# Side-chain substitutions in a minibinder against a Bacteroides phage tail assembly protein

The target was a phage tail assembly protein from Bacteroides, or possibly one domain of it.

Target sequence: MNKVILYGKEYPNRVTMGAMIDFKRETGKDVNEIGADMELLTMFMFCCVRSACRADEVTFDLGFERFADGIDLSEFNRFQESMATGGEDGSKKKGQERKL

Starting minibinder sequence: SLIERLLEKAKALVEEARKAAEEGASFDSFMKIWMRIRFLGFKLHQLIMAEGSKETERRLKILEELDEEVKKIFPKAMEYAANQ

This is the structural model for those sequences.
């Protein structure tokens, strides 16, 4: 499970359908329209963390600006790296299929 | 160069996304590839603008074309997710 640490607290961090919905409501755009816009990408990151917290019943009280203030260059790089590790992690294999 | 190497990586990720969408990958699997493309695209844009060479226009055009391909792939991938 991907996580982010902001202001000394650990939050779950994953893409959910709830994040997609929240992003549309906040920006008026579908996620497909983010492009290379830093503000839209950061807003999507915010929606992902907030939605994951909601799903995991983790308290999330940060507004967008306070969330964005907590994402410095170091945390941005860690966020990117956590997204990149999904294919190299051999400890969680999903090689079994069940039709039942 | 670093930029050229990263452009080739971006092309490979877009092909990975296309293949995943064609094979009906899960929402989670597809979105992981998609997020890698978004982050790499942002990094490439920053590096290309900072270098400011004769190659800038060509390289930004490549990024634009990759983005357009992703925009075409994305709805198909979401259609599979909706039918699960």
């Amino acid at each position: 499970m991907n996580k982010v640490i902001l202001y000394g607290k650990e939050y779950p961090n994953r893409v959910t359908m709830g994040a997609m919905i929240d992003f549309k409501r906040e920006t008026g755009k579908d996620v497909n329209e983010i492009g290379a816009d830093m503000e839209l990408l950061t807003m999507f990151m915010f929606c992902c963390v907030r939605s994951a917290c909601r799903a995991d019943e983790v308290t999330f009280d940060l507004g967008f600006e306070r969330f964005a203030d907590g994402i410095d260059l170091s945390e941005f790089n860690r966020f990117q790296e956590s997204m990149a590790t999904g294919g190299e992690d051999g400890s969680k294999k999903k090689g079994q299929e069940r039709k039942l | 160069s670093l930029i050229e190497r990263l452009l080739e990586k971006a092309k490979a990720l877009v092909e990975e996304a296309r293949k995943a969408a064609e094979e009906g990958a899960s929402f989670d699997s597809f979105m992981k590839i998609w997020m890698r493309i978004r982050f790499l695209g942002f990094k490439l844009h920053q590096l290309i603008m900072a270098e400011g060479s004769k190659e800038t226009e060509r390289r930004l055009k490549i990024l634009e074309e990759l983005d357009e391909e992703v925009k075409k792939i994305f709805p198909k991938a979401m259609e599979y997710a909706a039918n699960q």

All structures and binding outcomes described here were computed, not measured.

## 1. G41A and F42V

Both substitutions lay in the binder's second helix, where G41 had no consistent partner and F42 rested against target M38 and F76. Predicted affinity increased greatly, and the variant became the incumbent.

A41 and V42 both met target A36, and V42 kept M38 while exchanging F76 for L41. Binder R38 also gained target I34 and G35. A smaller residue at 42 may have let the helix settle closer, although alanine's helix preference could also have contributed.

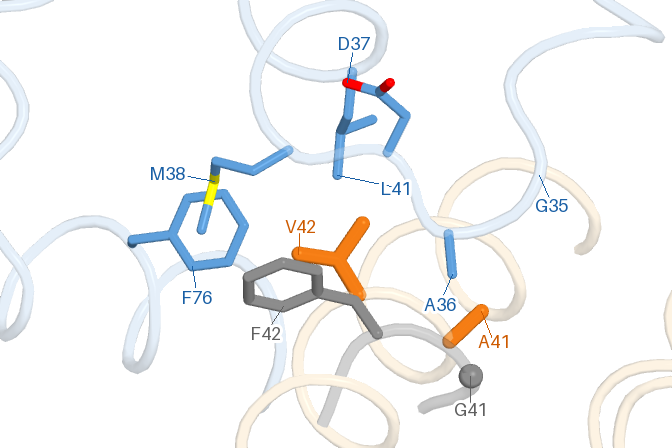
F42V and G41A near target A36, M38, L41 and F76, with old side chains gray, new ones orange and target residues blue. Throughout, dashed lines are the polar contacts of just the one model drawn; some don't hold up in repeat predictions, and the text doesn't count them.

## 2. F27Y, R38E and L40F

In the second helix, F27 lay against target V15, M17 and M20. R38 touched target I34 and hydrogen-bonded to the G35 backbone, while L40 grazed target Q80. The combination was predicted to impair binding severely.

No reliable bound arrangement emerged, so new contacts could not be assigned. A hydroxyl among nonpolar residues, a charge reversal and added bulk were all possible causes.

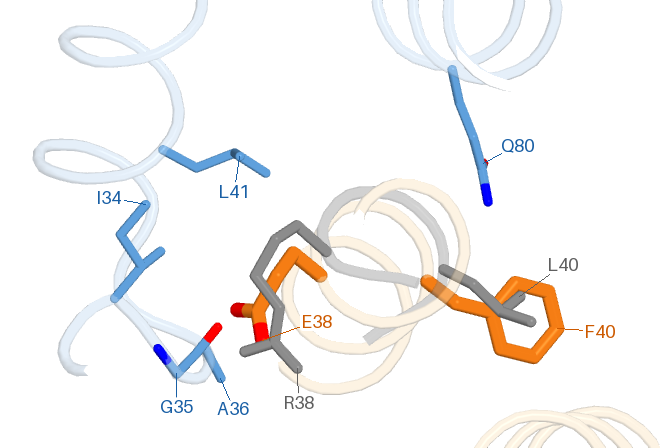
R38E and L40F with target I34, G35, A36, L41 and Q80.

## 3. R5E and F74E

R5, in the first helix, had no regular target contact, whereas F74, in the third, sat against target M20, V31 and N32. Predicted affinity decreased sharply.

E5 remained uninvolved, and E74 kept only N32, although binder M78 now reached M20. The likelier cause was replacing an aromatic ring with a carboxylate, which is costly to bury beside methionine and valine.

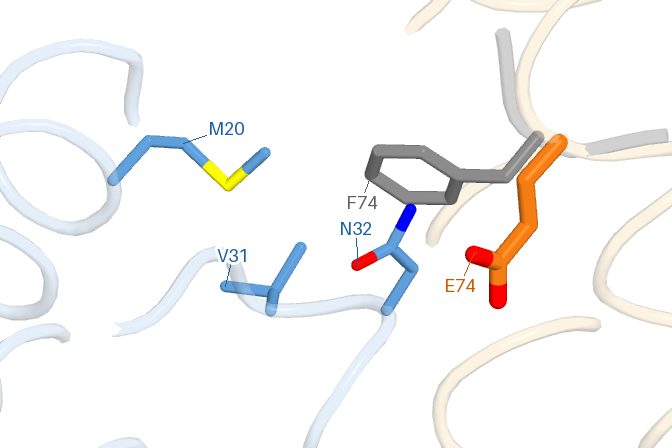
F74E beside target M20, V31 and N32.

## 4. A12R, H45R and D67N

This trial altered each helix. A12 lacked a target partner, H45 touched target A36, and D67 only brushed target G35. The set was computed to be favorable and was carried forward.

R12 made no persistent contact, R45 retained A36, and N67 lay more firmly against G35. A neutral amide may approach this target loop more easily than a carboxylate, but the contributions were not separated.

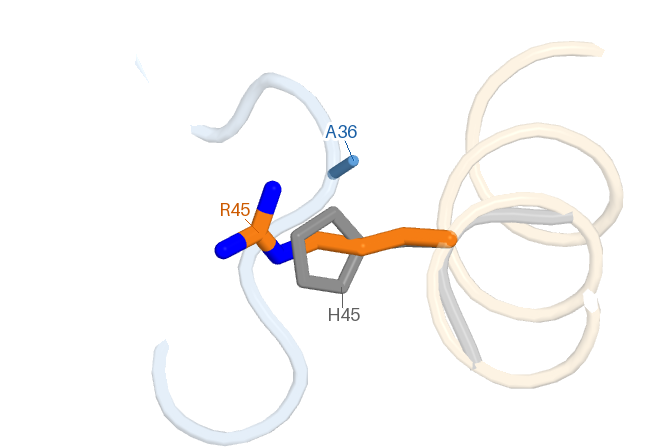
H45R beside target A36, with the old binder superimposed on the new pose.

## 5. V42F and R45H

Two second-helix positions reverted to their starting residues. In the incumbent, V42 contacted target A36, M38 and L41, and R45 contacted A36. A large decrease in predicted affinity followed.

F42 regained target F76 but lost A36, which H45 still touched. Binder A41 and N67 also parted from target A36 and G35, respectively. As in trial 1, the ring seemed to hold the binder away from this loop.

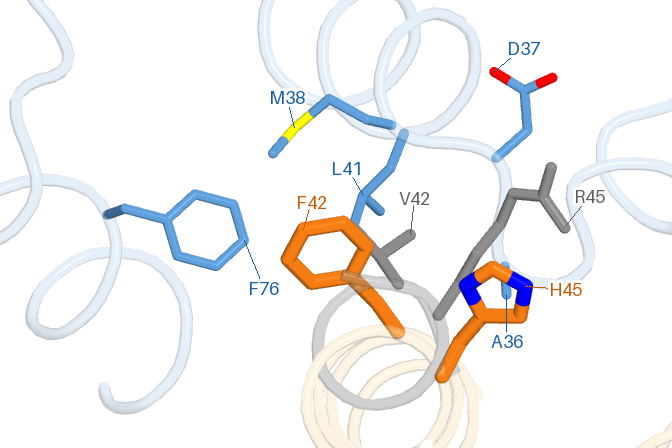
V42F and R45H near target A36, M38, L41 and F76.

## 6. R5E, A21H and P75S

Neither R5 nor A21, in the first helix, engaged the target, and P75, in the third, lightly touched target N32. Predicted affinity was essentially unchanged, and the incumbent stayed.

S75 formed a hydrogen bond to N32, while E5 and H21 found no partners. The bond may merely have replaced one with water. The apparent tolerance of R5E also pointed to F74E as the cause in trial 3.

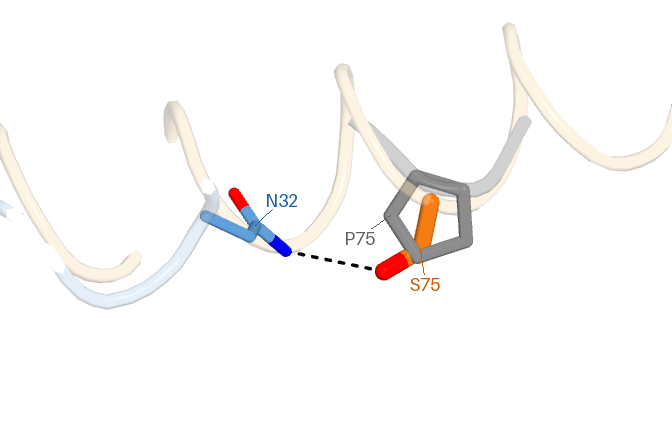
P75S beside target N32.

## 7. G24K and R59Q

G24 occupied a binder loop and R59 the third helix, neither in sustained contact with the target. The pair was computed to be about neutral and was not retained.

K24 and Q59 likewise stayed clear of the target, which probably explained why their changes in charge mattered little.

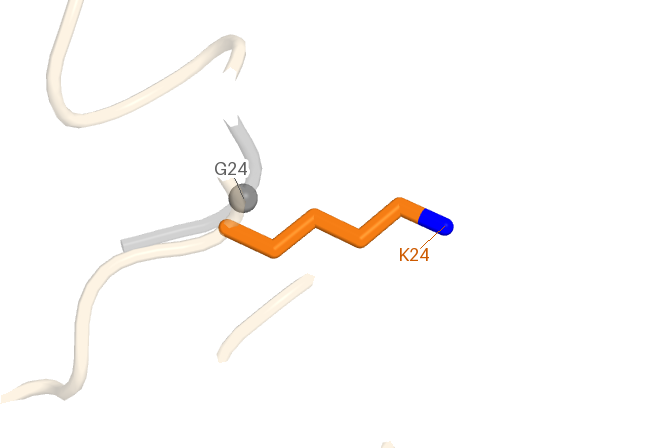
G24K, with no target residue close enough to be drawn.

## 8. K9E and R36G

K9, in the first helix, had no stable partner, while R36, in the second, leaned on target A84. These substitutions were predicted to improve binding greatly, giving a new incumbent.

E9 grazed target G86, and G36 only skimmed A84. Nearby, binder K32 formed a main-chain hydrogen bond with the backbone of target T85, binder M35 reached A84, and binder K43 met target F76. Removing the long arginine plausibly made room for the target's A84–G86 loop, though K9E may have shared in the gain.

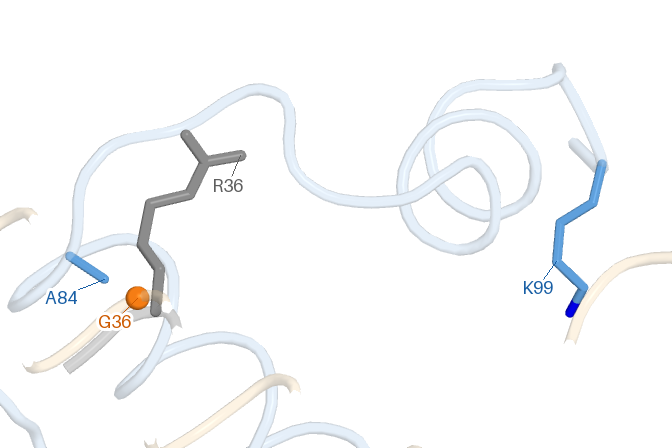
R36G with target A84 and K99.

## 9. R12Q and V42I

R12 lay outside the interface, and V42 nestled against target A36, M38 and L41. The pair was computed to be strongly unfavorable.

Q12 had no partner, while I42 kept valine's contacts and added target D37. No lost contact explained the decline. Isoleucine's extra carbon may have crowded a tight site, although an indirect effect of R12Q remained possible.

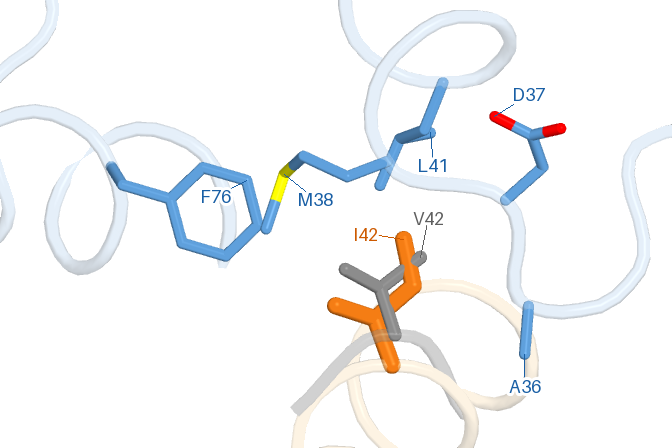
V42I among target A36, D37, M38, L41 and F76.

## 10. K71L and F74M

In the third helix, K71 rested on target N32 and hydrogen-bonded to it through the main chain. F74 covered target M20, V31 and N32. Predicted affinity decreased steeply.

Both new residues touched only N32, and the hydrogen bond disappeared. Methionine, though nonpolar, apparently could not replace the broad ring against M20 and V31. Leucine retains the same backbone groups, so the lost bond suggested a local displacement.

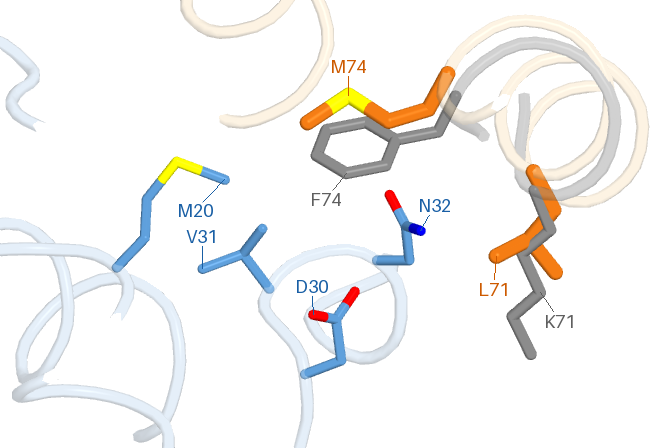
F74M and K71L near target M20, D30, V31 and N32.

## 11. R5E and G36R

R5 was outside the interface, and G36 was in slight contact with target A84. The variant was predicted to impair binding.

E5 again touched nothing. R36 pressed on A84, and the backbone bond between binder K32 and target T85 vanished. Since R5E had appeared harmless in trial 6, this supported the inference that arginine at 36 obstructed the target loop.

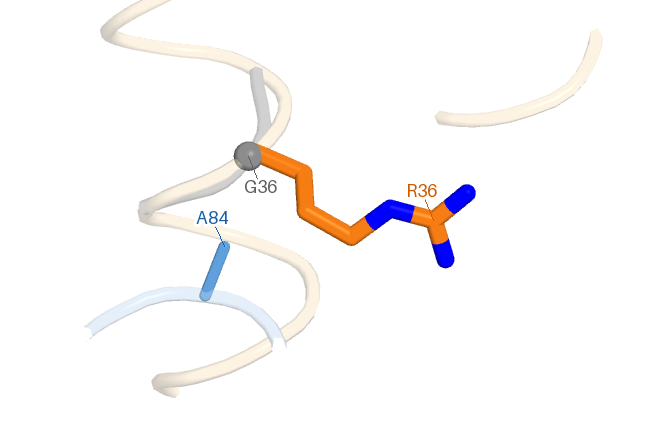
G36R beside target A84.

## 12. M31L, R38E and F74A

Binder M31, in the second helix, touched target V15. R38 engaged target I34 and the G35 backbone, and F74 spanned target M20, V31 and N32. Together the substitutions were computed to be highly unfavorable.

The binder shifted. L31 added M20 and E38 preserved arginine's contacts, but A74 held only N32. Binder F27 lost target V15 and M17, and the bond to target T85 broke. Losing the ring at 74 was a plausible cause, though the charge reversal and leucine could not be excluded.

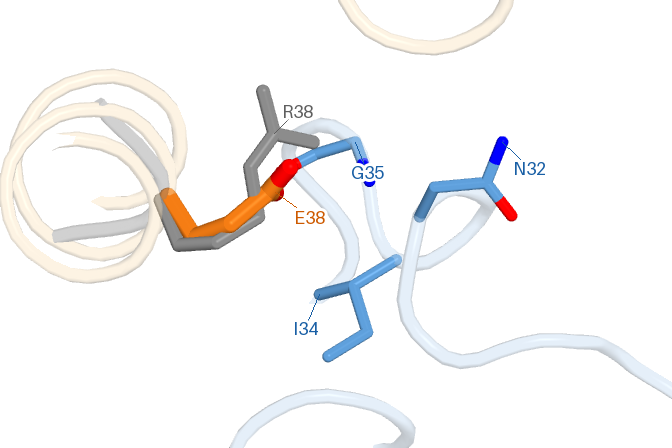
R38E near target N32, I34 and G35, with the old binder superimposed on the new pose.

## 13. R12Y and L63M

R12 had no lasting target contact, and L63, in the third helix, just reached target A36. Predicted affinity hardly moved, so the incumbent was kept.

Y12 remained unengaged and M63 stayed marginal, while binder N67 lost target G35 at little apparent cost. Position 12 thus seemed permissive, which strengthened the suspicion of V42I in trial 9.

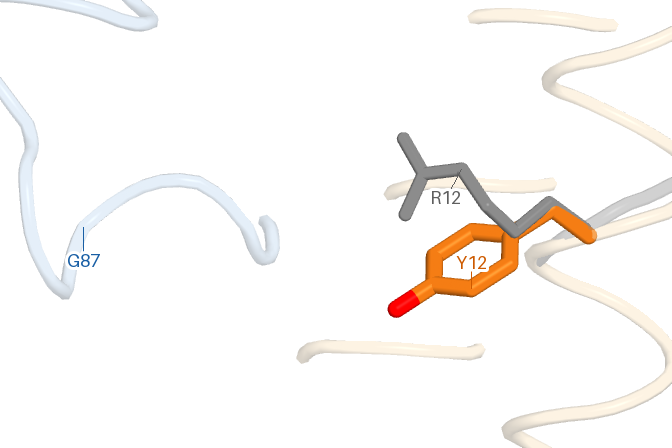
R12Y with target G87.

## 14. K32R and F39T

Binder K32 supplied the backbone bond to target T85. F39, further along the second helix, sat among target L41, M45, F76, F79, Q80 and M83. Binding was predicted to be greatly impaired.

R32 lost the bond and merely grazed M83, while T39 retained only L41 and Q80. Binder M35 left target A84, and binder K43 lost F76 and its hydrogen bond to Q80. Threonine was probably too small and polar for this largely hydrophobic pocket, although K32R may have added to the loss.

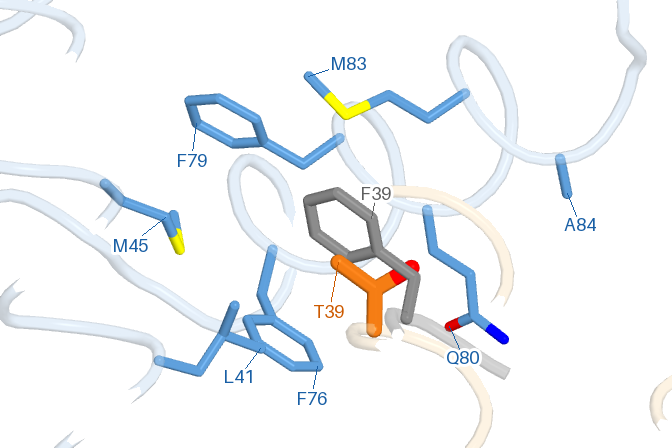
F39T among target L41, M45, F76, F79, Q80 and M83.

## 15. R5W, F39A and Q46L

R5 had no target partner, F39 filled the pocket just described, and Q46, in the second helix, touched target M38. Predicted affinity decreased by a wide margin.

W5 made no contact and L46 kept M38, but A39 reached only Q80 and the binder moved. Binder K32 and R38 gained target M83 and L41, respectively, while the links from K32, M35 and K43 to target T85, A84 and F76 were lost. Removing the anchoring ring most likely loosened its neighbors.

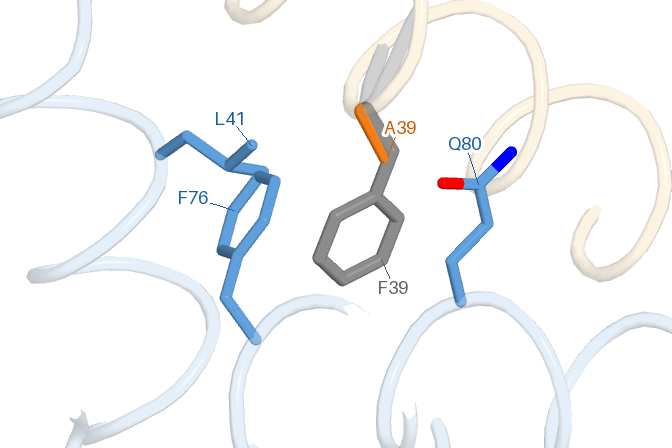
F39A near target L41, F76 and Q80, with the old binder superimposed on the new pose.

## 16. F39Y, K43R and K71L

Beside F39 in its pocket, binder K43 lay on target F76 and hydrogen-bonded to target N77 and Q80. K71 made its backbone bond to target N32. The computed effect was strongly unfavorable.

Y39 preserved the pocket contacts, but R43 only touched Q80, and L71 touched N32 without the bond. Binder K32 and M35 also lost target T85 and A84. The missing hydrogen bonds or a buried tyrosine hydroxyl could each have been responsible.

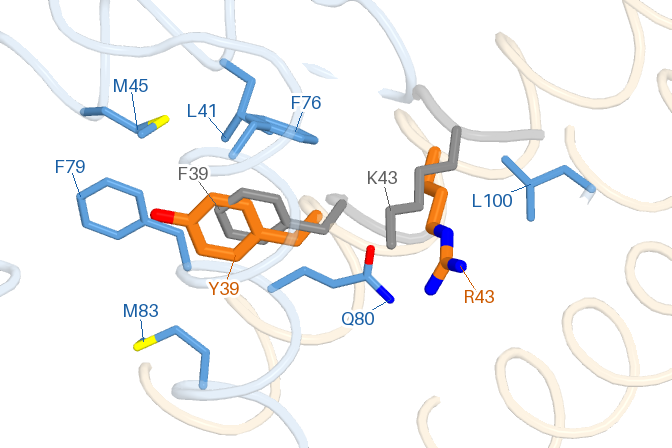
F39Y and K43R near target L41, M45, F76, F79, Q80 and M83.

## 17. E9K, V42I and N67D

Binder E9 brushed target G86, V42 contacted target A36, M38 and L41, and N67 rested on target G35. These changes were predicted to impair binding substantially.

K9 hydrogen-bonded to the backbones of target G86 and G87, I42 again added D37, and D67 drew back from G35. Binder F39 lost target M83, and K43 lost target F76 and N77. Crowding by isoleucine would fit trial 9, but the two reversions could also have contributed.

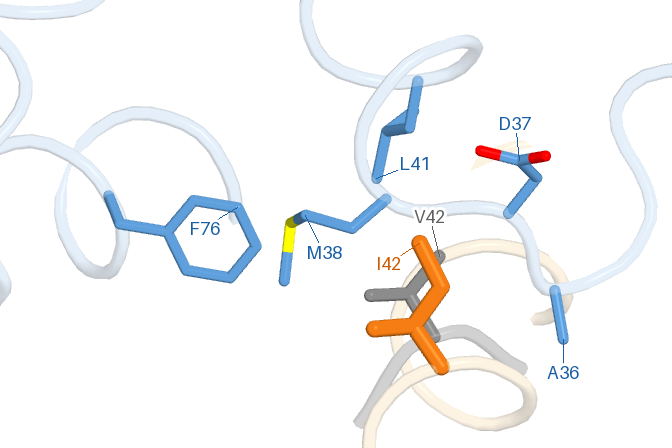
V42I with target A36, D37, M38, L41 and F76.

## The final design and the target's preferences

The best design came from trial 8 and carried K9E, A12R, R36G, G41A, F42V, H45R and D67N. Its interface was modelled with confidence, and its predicted affinity was far above that of the starting design.

Final sequence: SLIERLLEEAKRLVEEARKAAEEGASFDSFMKIWMGIRFLAVKLRQLIMAEGSKETERRLKILEELNEEVKKIFPKAMEYAANQ

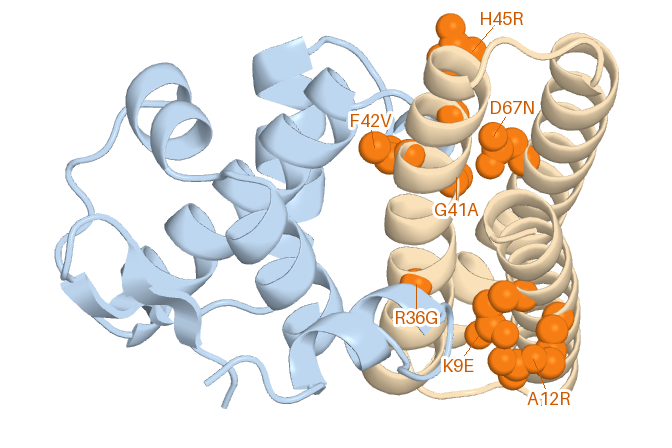
The final complex, with the target pale blue, the binder pale orange and side chains that differ from the start as orange spheres.

Because substitutions always came in groups, preferences at single positions remained inferences. The predictions favored phenylalanine at binder 39, in the pocket lined by target L41, M45, F76, F79 and M83, and at binder 74, against target M20 and V31. Every variant replacing either ring fared much worse. Binder F27, M31, W34 and M35 provided further nonpolar contact with the surface around target V15, M20 and F44.

Beside the target's loops, the predictions favored compact residues: alanine at 41 and valine at 42 near A36, and glycine at 36 near A84, where it accompanied the backbone bond from binder K32 to target T85. They also favored retaining the polar contacts of binder R38 with target G35, K43 with N77 and Q80, and K71 with N32. Binder positions 5, 12, 21, 24 and 59 appeared tolerant.

On these predictions, a binder should avoid small or polar replacements for the anchoring rings, isoleucine or phenylalanine at 42, and arginine at 36.